# Nanobody mutants against a DUF6894 family protein from Hyphomicrobiales

Target sequence, possibly one domain of the protein: MPRYYFNLVRSGEILPDSEGVDAPDDAAARRAAGDVIEEFRTLLSSQEREWEGWQLEIVDETGRVVAIIPLPKDCS

Starting nanobody, numbered sequentially along the chain: QVQLVESGGGSVQAGGSLRLSCAASGNVSSIAQMGWFRQGPGKEREGVASIIILIGLPYYTDSVKGRFTISQDNAKNTIYLQMNSLKPEDTAMYFCAGEKGYRIRGIRESLMDYWGRGTQVTVSS

This is the structural model for those sequences.
Amino acid sequence: MPRYYFNLVRSGEILPDSEGVDAPDDAAARRAAGDVIEEFRTLLSSQEREWEGWQLEIVDETGRVVAIIPLPKDCS
Amino acid sequence: QVQLVESGGGSVQAGGSLRLSCAASGNVSSIAQMGWFRQGPGKEREGVASIIILIGLPYYTDSVKGRFTISQDNAKNTIYLQMNSLKPEDTAMYFCAGEKGYRIRGIRESLMDYWGRGTQVTVSS
Repeated sequence: MPRYYFNLVRSGEILPDSEGVDAPDDAAARRAAGDVIEEFRTLLSSQEREWEGWQLEIVDETGRVVAIIPLPKDCS
Repeated sequence: QVQLVESGGGSVQAGGSLRLSCAASGNVSSIAQMGWFRQGPGKEREGVASIIILIGLPYYTDSVKGRFTISQDNAKNTIYLQMNSLKPEDTAMYFCAGEKGYRIRGIRESLMDYWGRGTQVTVSS
């Protein structure tokens, strides 16, 4: 099963996903990323953090960028 | 070259509170996620809480949710674990740890790049 990594990226900065997620294809990886963003959204609603400019970058194990999805900047 | 130094451990009665600190030094810009593991008597080391440093996103194991709070002071390169409503079951050696990447649902022992020496927390009934 292919492996995808959900890196956190902002201008000039990258926080690499150290574990990754197994998914059968790009579409499944995008759905898994949606679940991750929803979980982050839940955690964000309990905190006032500066998320501006942060995005979730989906890459496959060859380094091909599948998608880049902005993180929600507030979740009040 | 990263050093992690824990402090704030000690003994407290059940229901009490303690605050652990972990100061990072050296190449601190390489650290993406930090957190706390603990190892109780006769038990395997388990993750307790973690935080993604630049974002401030926390994670907690279920047994400490609502009682423990992880926080950071990026100006001091330090994370804290505020431990409230302590129980005898929380008795353990607490270790600060850090990694160059992050894990979506908190820290995992095998992924850590840096470890502190640990600080003992003892909760008496």

Nothing here was measured in a laboratory: the structures are computed, and each effect is judged from how a structure prediction model scores the interface.

## I55V/P58R/L111Y

This mutant changes two CDR2 residues and one in CDR3, and it ranks far lower than the reference, which is the starting nanobody. A mutant becomes the new reference only by ranking higher, so the start stands. Ile55 packs against target Leu8, Leu15 and Trp54; Val55 keeps Trp54, gains Trp51 and loses both leucines. Arg58 packs on target Gln47 and its backbone hydrogen-bonds there, but it also lies near target Arg49. Tyr111 packs on Ser18 and Glu19, which Leu111 only grazes. Repulsion between the two arginines may contribute, though the three mutations cannot be separated.

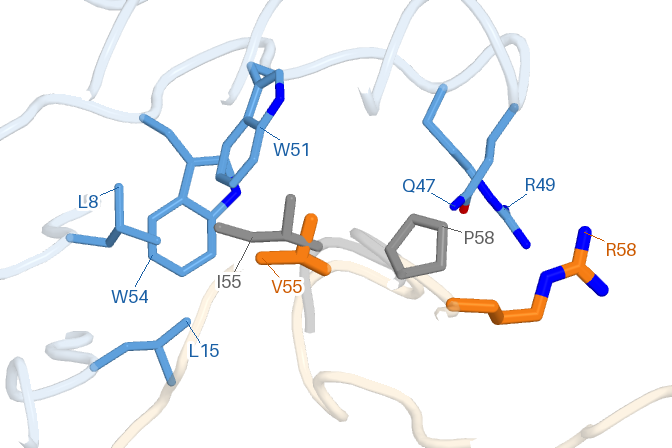
I55V and P58R near target Leu8, Leu15, Gln47, Arg49, Trp51 and Trp54, with the old side chains gray, the new ones orange and the target's residues blue. The close-ups each come from a single predicted structure, whose polar contacts are dashed; the description keeps to bonds found in a majority of the models.

## G101L

The single CDR3 mutation G101L ranks far lower, and the reference is unchanged. Gly101 sits lightly against Pro16 and Ser18 in a target loop. With leucine there, the model no longer places the binder with confidence, so no new contacts can be read. The likeliest reason is bulk: glycine has no side chain, and leucine may not fit so close to the loop.

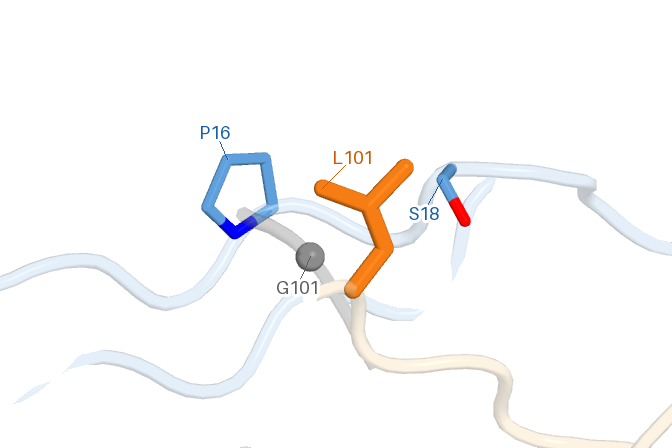
G101L beside target Pro16 and Ser18.

## I55L/G101F/R103E

Combining one CDR2 mutation with two in CDR3, this mutant also ranks far lower and is not carried forward. In the reference, Ile55 packs on Leu8, Leu15 and Trp54, Gly101 grazes Pro16 and Ser18, and Arg103 forms a salt bridge with target Glu19. The mutant has no reliable placement, so what replaces these contacts is unknown. R103E would set a negative charge facing Glu19, a plausible source of repulsion, but the share of each mutation remains open.

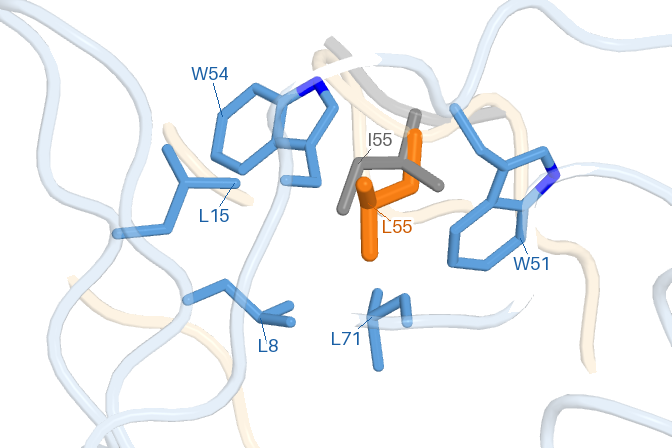
I55L, laid onto the earlier design's pose, near target Leu8, Leu15, Trp51, Trp54 and Leu71.

## I55V/L57Q/R108K

Here two CDR2 mutations join one in CDR3, and the mutant ranks lower, leaving the reference in place. Val55 again exchanges Leu8 and Leu15 for Trp51 while keeping Trp54. Leu57 packs on Phe40, Leu43 and Trp51; Gln57 gives up Phe40 but adds a hydrogen bond to Trp51. Lys108 preserves the salt bridge with Glu19. Elsewhere, Leu111 gains packing on Ser18 and Glu19, and Arg105 loses its packing on Glu39. A polar glutamine probably suits the greasy Phe40 and Leu43 surface less well than leucine, although I55V could matter as much.

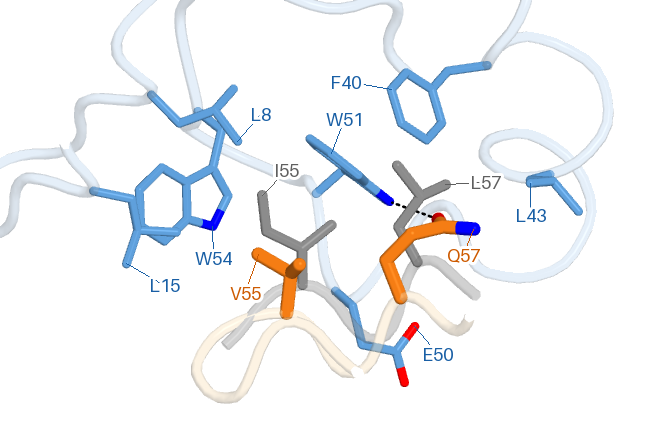
I55V and L57Q near target Leu8, Leu15, Phe40, Leu43, Glu50, Trp51 and Trp54.

## Y102F

Removing one hydroxyl group in CDR3 makes this mutant rank far lower, so Tyr102 stays. The tyrosine side chain hydrogen-bonds to the backbone of target Phe6 and packs on Leu8, Leu15, Pro16 and Asp17. Phe102 keeps all that packing, as well as its own backbone's hydrogen bonds to Pro16 and Ser18, but loses the bond to Phe6. Ile55 also loses Leu8, and Arg105 its packing on Glu39. The missing hydrogen bond is the most direct candidate for the drop.

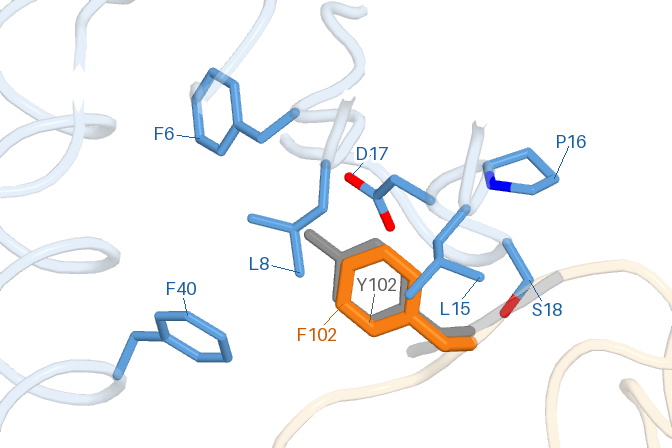
Y102F near target Phe6, Leu8, Leu15, Pro16, Asp17, Ser18 and Phe40.

## L57V

This single CDR2 mutation ranks higher, and L57V is carried into the new reference. Leu57 packs on Phe40 and Leu43 of the target helix and on Trp51. Val57 holds the two helix residues and exchanges Trp51 for Leu44. Nearby, Ile52 gains Phe40 and Pro58 gains Leu43, while Ile55 loses Leu15. A smaller, still hydrophobic side chain may let CDR2 settle more closely on the helix.

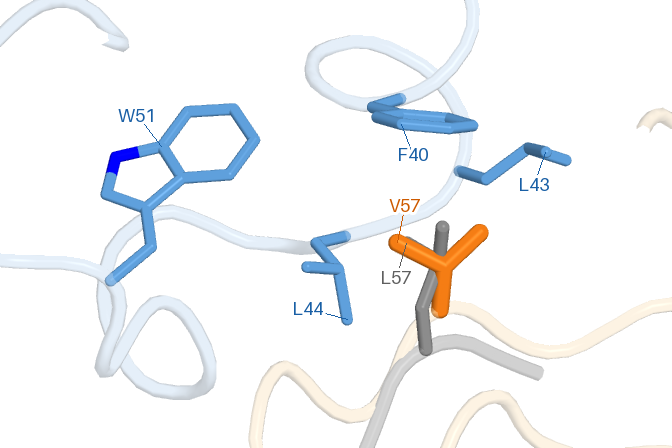
L57V near target Phe40, Leu43, Leu44 and Trp51.

## L54A/G56S/I104Y

With two mutations in CDR2 and one in CDR3, this mutant ranks higher, and all three become part of the reference. Ala54 still packs on Trp54, as Leu54 does, and Ser56 touches Leu44 as lightly as Gly56. Ile104 packs on Val36 of the helix; Tyr104 reaches both Val36 and Phe40. Ile55 gains Leu71 and Leu111 gains Ser18, whereas Tyr59 loses Leu43. The larger aromatic ring at 104 probably covers more hydrophobic surface, but no mutant isolates its effect from the other two.

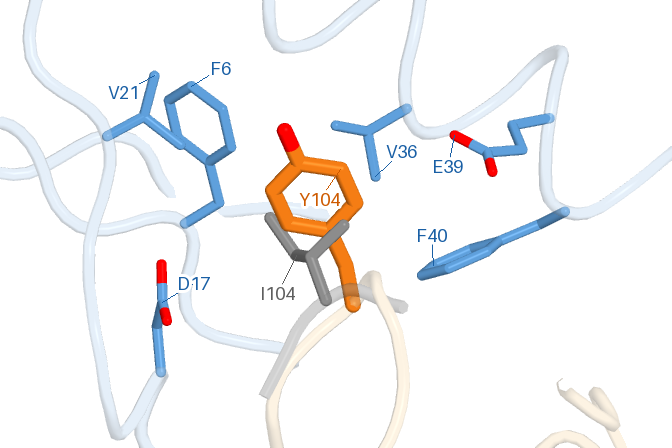
I104Y near target Phe6, Asp17, Val21, Val36, Glu39 and Phe40.

## I55L/V57A/I107V

Two CDR2 residues and one CDR3 residue each become a close hydrophobic relative, and the mutant ranks lower; the reference holds. Leu55 retains Trp51 and Trp54 but loses Leu8, Phe40, Leu71 and a backbone hydrogen bond to Trp51. Val57 packs on Phe40, Leu43 and Trp51, while Ala57 merely brushes Leu43. Residue 107 has no steady target contact in either form. Tyr104 gains packing on Glu39. Alanine is probably too small to cover the helix surface, though I55L changes contacts as well.

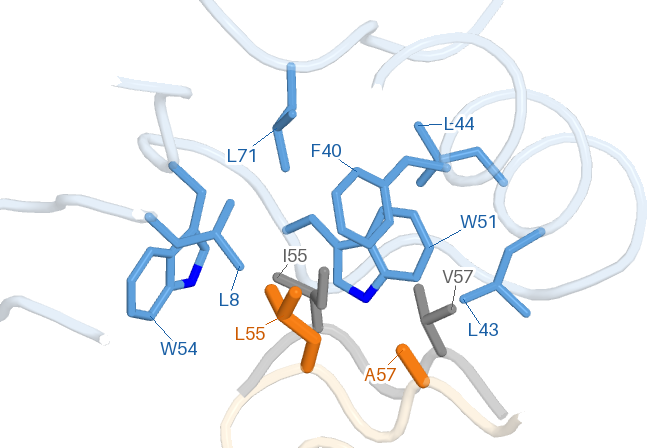
I55L and V57A near target Leu8, Phe40, Leu43, Leu44, Trp51, Trp54 and Leu71.

## P58T

On its own, this CDR2 mutation ranks lower, and Pro58 is retained. Proline packs on target Leu43; threonine only skims it. Tyr59 picks up Leu43 in compensation, while Ile55 loses Leu71. Threonine is more polar than proline, and in this placement it makes no hydrogen bond that might repay the lost packing.

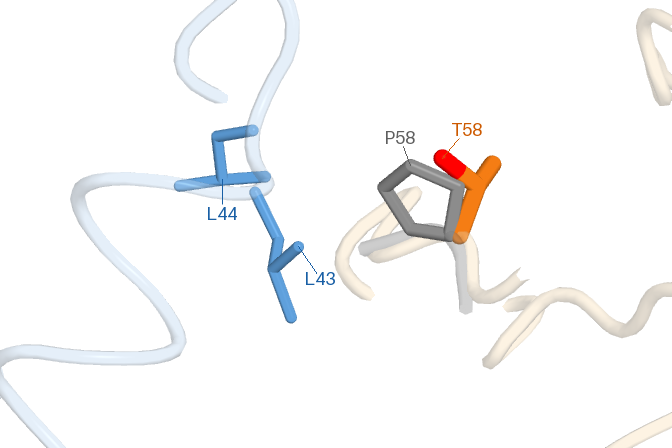
P58T near target Leu43 and Leu44.

## I55P/K100D/Y102E

One CDR2 and two CDR3 mutations give a mutant that ranks far lower, so none is kept. Ile55 packs on Leu8, Phe40, Trp51, Trp54 and Leu71, Lys100 lightly touches Pro16, and Tyr102 makes its broad set of contacts around Phe6, Leu8 and Leu15. No trustworthy arrangement of the mutant emerges to compare with these. Y102E would put a negative charge among hydrophobic residues and near Asp17, which is likely unfavorable, but the three effects are entangled.

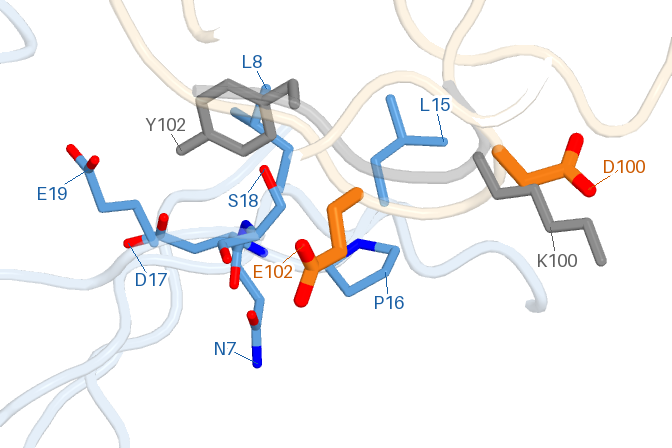
K100D and Y102E, laid onto the earlier design's pose, near target Asn7, Leu8, Leu15, Pro16, Asp17, Ser18 and Glu19.

## I55G/Y102F/R108K

This mutant, with one change in CDR2 and two in CDR3, ranks far lower and is set aside. The whole binder shifts on the target. Gly55 keeps only light touches to Gln47, Glu50 and Trp51 in place of isoleucine's wide packing. Phe102 once more lacks the hydrogen bond to the Phe6 backbone but keeps its packing. Lys108 maintains the salt bridge with Glu19, and Leu111 gains packing there. Loss of the hydrophobic side chain at 55 is a likely contributor, alongside Y102F.

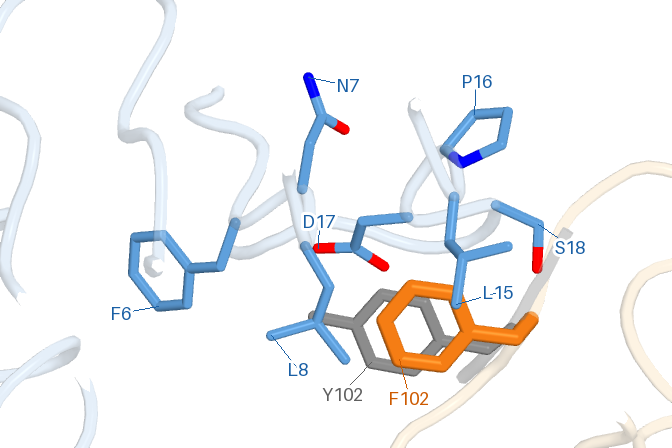
Y102F near target Phe6, Asn7, Leu8, Leu15, Pro16, Asp17 and Ser18.

## R103D/R108L/L111R

Three CDR3 mutations rearrange the charges facing target Glu19, and the mutant ranks lower, so the reference persists. Arg103 and Arg108 both form salt bridges with Glu19. Asp103 instead places a negative charge near Asp17 and Glu19, and Leu108 has no steady contact. Arg111 supplies a new salt bridge to Glu19 and keeps Ser18, while Arg105 gains packing on Glu19. Repulsion at 103 probably outweighs these gains, though R108L also removes a favorable charge.

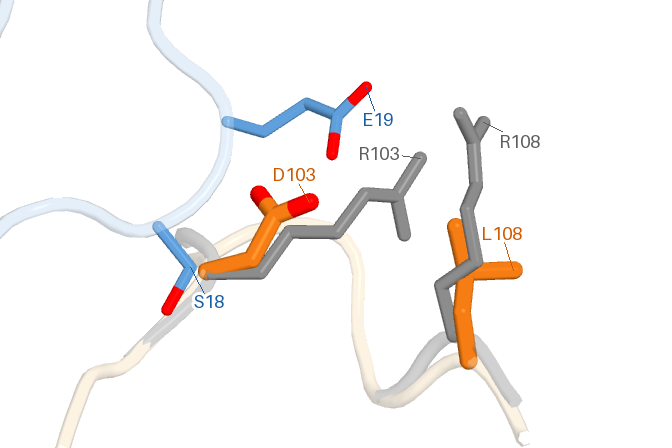
R103D and R108L near target Ser18 and Glu19.

## I55L/P58T/Y102I

Two CDR2 mutations and one in CDR3 produce a mutant that ranks higher, and all three are carried forward. Leu55 packs on Phe40, Trp51 and Trp54, giving up Leu8, Leu71 and the backbone hydrogen bond to Trp51. Thr58 now hydrogen-bonds to Gln47 through both side chain and backbone. Ile102 packs on Leu8 and Leu15 and keeps its backbone bonds to Pro16 and Ser18. It cannot make tyrosine's bond to the Phe6 backbone, but Tyr104 makes one in this mutant. Ala54 gains Leu15, and Ser56 packs on Arg49 and bonds to it through its backbone. That substitution by Tyr104 may explain why losing Tyr102 is tolerated; the three mutations are not resolved individually.

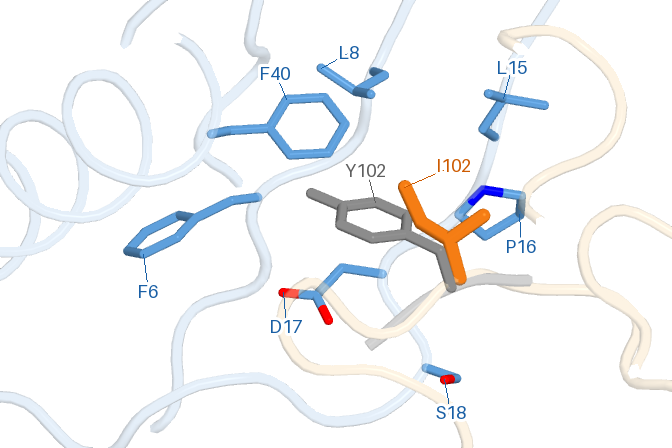
Y102I near target Phe6, Leu8, Leu15, Pro16, Asp17, Ser18 and Phe40.

## L55S/Y59R/Y104F

Two CDR2 mutations and one in CDR3 make this mutant rank far lower, and the reference remains. Leu55 packs on Phe40, Trp51 and Trp54, and Tyr59 on Leu43. Tyr104 packs on Phe6, Leu8, Val36 and Phe40 and hydrogen-bonds to the Phe6 backbone. The mutant's position is too uncertain to show what survives. Phenylalanine cannot form that side-chain hydrogen bond, a plausible cost, but L55S and Y59R may weigh as heavily.

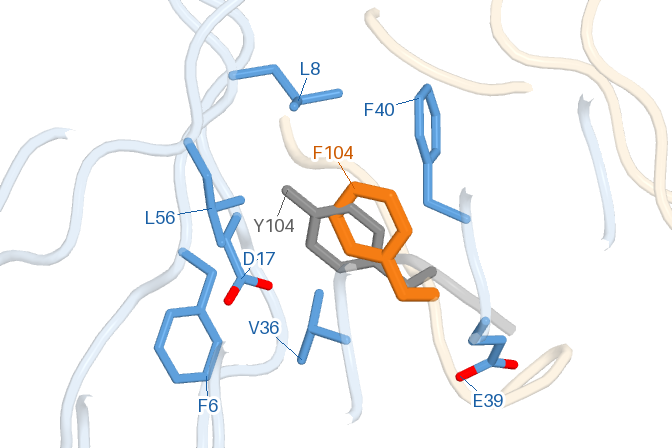
Y104F near target Phe6, Leu8, Asp17, Val36, Glu39, Phe40 and Leu56.

## A32K/S56D/R103H

Mutations in CDR1, CDR2 and CDR3 together leave the rank essentially unchanged, and the reference is kept. Lys32 packs on Leu15, which Ala32 only brushes. Asp56 adds a salt bridge to Arg49 while keeping serine's contacts. His103 loses the salt bridge with Glu19, leaving a faint touch. Glu99 gains packing on Ser18, Gly101 a backbone hydrogen bond to it, and Val57 loses Phe40. The new and lost salt bridges may roughly offset each other.

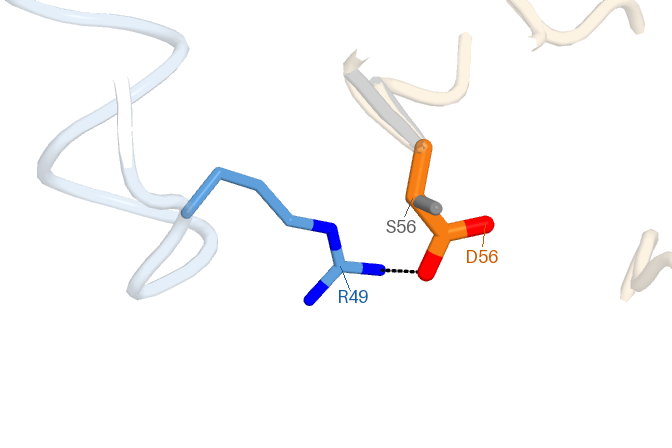
S56D near target Arg49.

## Y59S

This CDR2 mutant ranks level with the reference, which keeps Tyr59. Tyrosine packs on Leu43, and the much smaller serine barely reaches it. Val57 also packs on Leu43, so the tyrosine's contribution may be largely redundant.

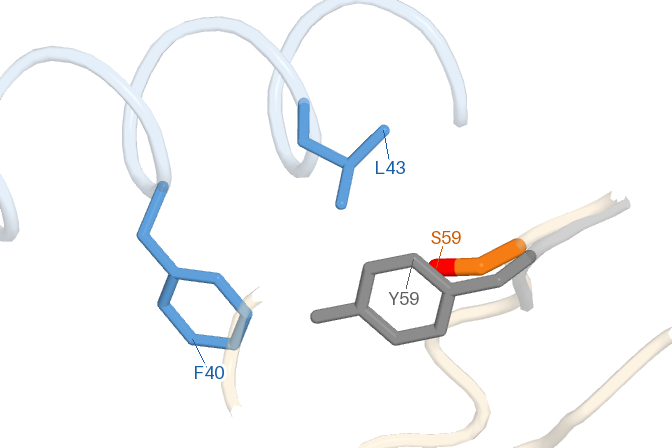
Y59S near target Phe40 and Leu43.

## V57N/R108Y/L111W

One CDR2 mutation and two in CDR3 yield a mutant that ranks far lower; the reference stays put. Val57 packs on Phe40, Leu43, Leu44 and Arg49, Arg108 pairs with Glu19, and Leu111 packs on Ser18 and Glu19. The model offers no dependable view of the new contacts. Polar asparagine is a poor match for the hydrophobic helix, and R108Y removes a positive charge, but their shares cannot be told apart.

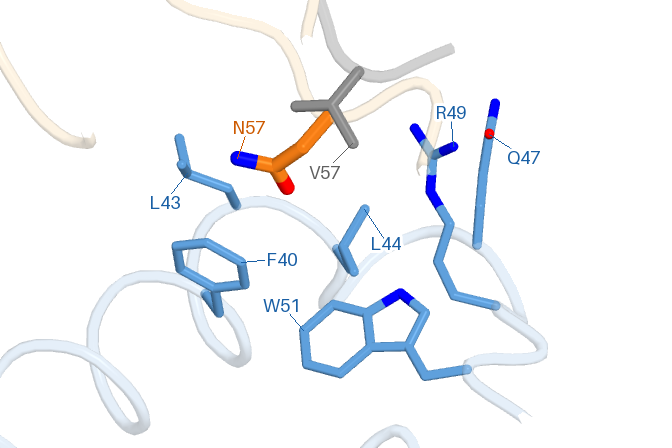
V57N near target Phe40, Leu43, Leu44, Gln47, Arg49 and Trp51.

## S56G

Returning CDR2 position 56 to glycine makes no real difference in rank, and Ser56 is retained. Gly56 keeps the backbone hydrogen bond to Arg49 and loses only the packing on it. The serine side chain therefore seems to contribute little.

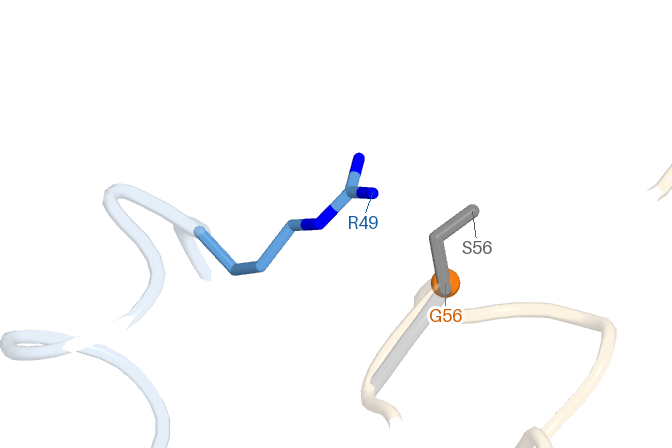
S56G near target Arg49.

## T58M

The last mutant, in CDR2, ranks about equal to the reference, so Thr58 stays. Met58 loses the side-chain hydrogen bond to Gln47 but keeps the backbone one. The backbone contact may be the more important of the two.

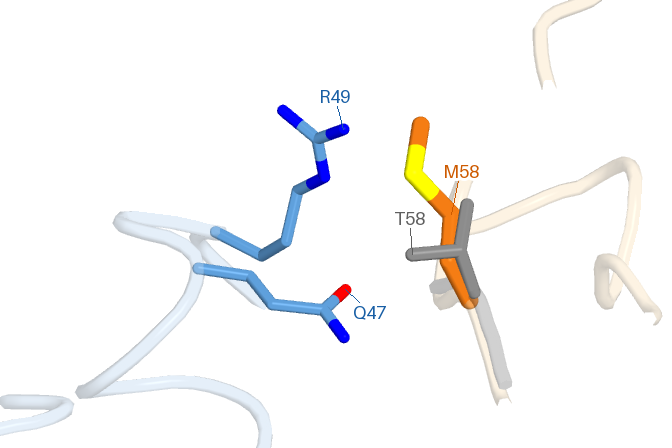
T58M near target Gln47 and Arg49.

## The highest-ranked design

The highest-ranked design is the reference from I55L/P58T/Y102I. It differs from the start by L54A, I55L, G56S, L57V, P58T, Y102I and I104Y, and it ranks far higher, with a confidently predicted interface.

Highest-ranked nanobody: QVQLVESGGGSVQAGGSLRLSCAASGNVSSIAQMGWFRQGPGKEREGVASIIIALSVTYYTDSVKGRFTISQDNAKNTIYLQMNSLKPEDTAMYFCAGEKGIRYRGIRESLMDYWGRGTQVTVSS

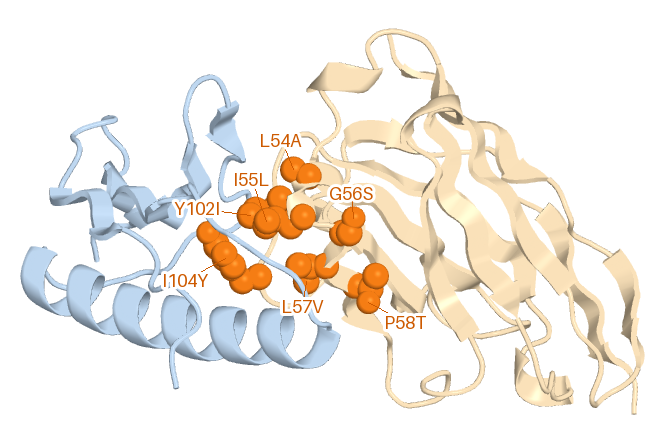
The whole final complex, with the target pale blue, the binder pale orange and the side chains that differ from the start as orange spheres.

## What this target wants from a binder

The predictions favor a hydrophobic CDR2 against the target helix and its neighboring tryptophans. Position 57 carries the clearest lesson: valine alone outranks leucine, while mutants containing alanine, glutamine or asparagine rank lower. Position 55 appears to need a sizeable hydrophobic side chain facing Trp51 and Trp54. Mutants with glycine, serine or proline there all fall far, and leucine's results depend on its companions. Position 58 tolerates threonine or methionine in the final setting, where the backbone bond to Gln47 persists, yet P58T ranks lower in an earlier one. Positions 56 and 59 are forgiving, since S56G and Y59S change little.

In CDR3, the predictions favor a tyrosine whose side chain reaches the Phe6 backbone. Tyr102 does this at first and Tyr104 later, after which a hydrophobic isoleucine at 102 is accepted. Gly101 is best left alone: leucine by itself is strongly unfavorable, and a combination with phenylalanine fares no better.

Glu19 calls for positive charge, supplied by Arg103 and Arg108. Acidic residues at 103 appear only in lower-ranking mutants, although histidine is tolerated in one combination. Lysine at 108 preserves the salt bridge, but both mutants carrying it rank lower alongside other mutations, so its own effect is unsettled. The choices to avoid are negative charge facing Glu19, polar or very small side chains against the helix, and bulk at position 101.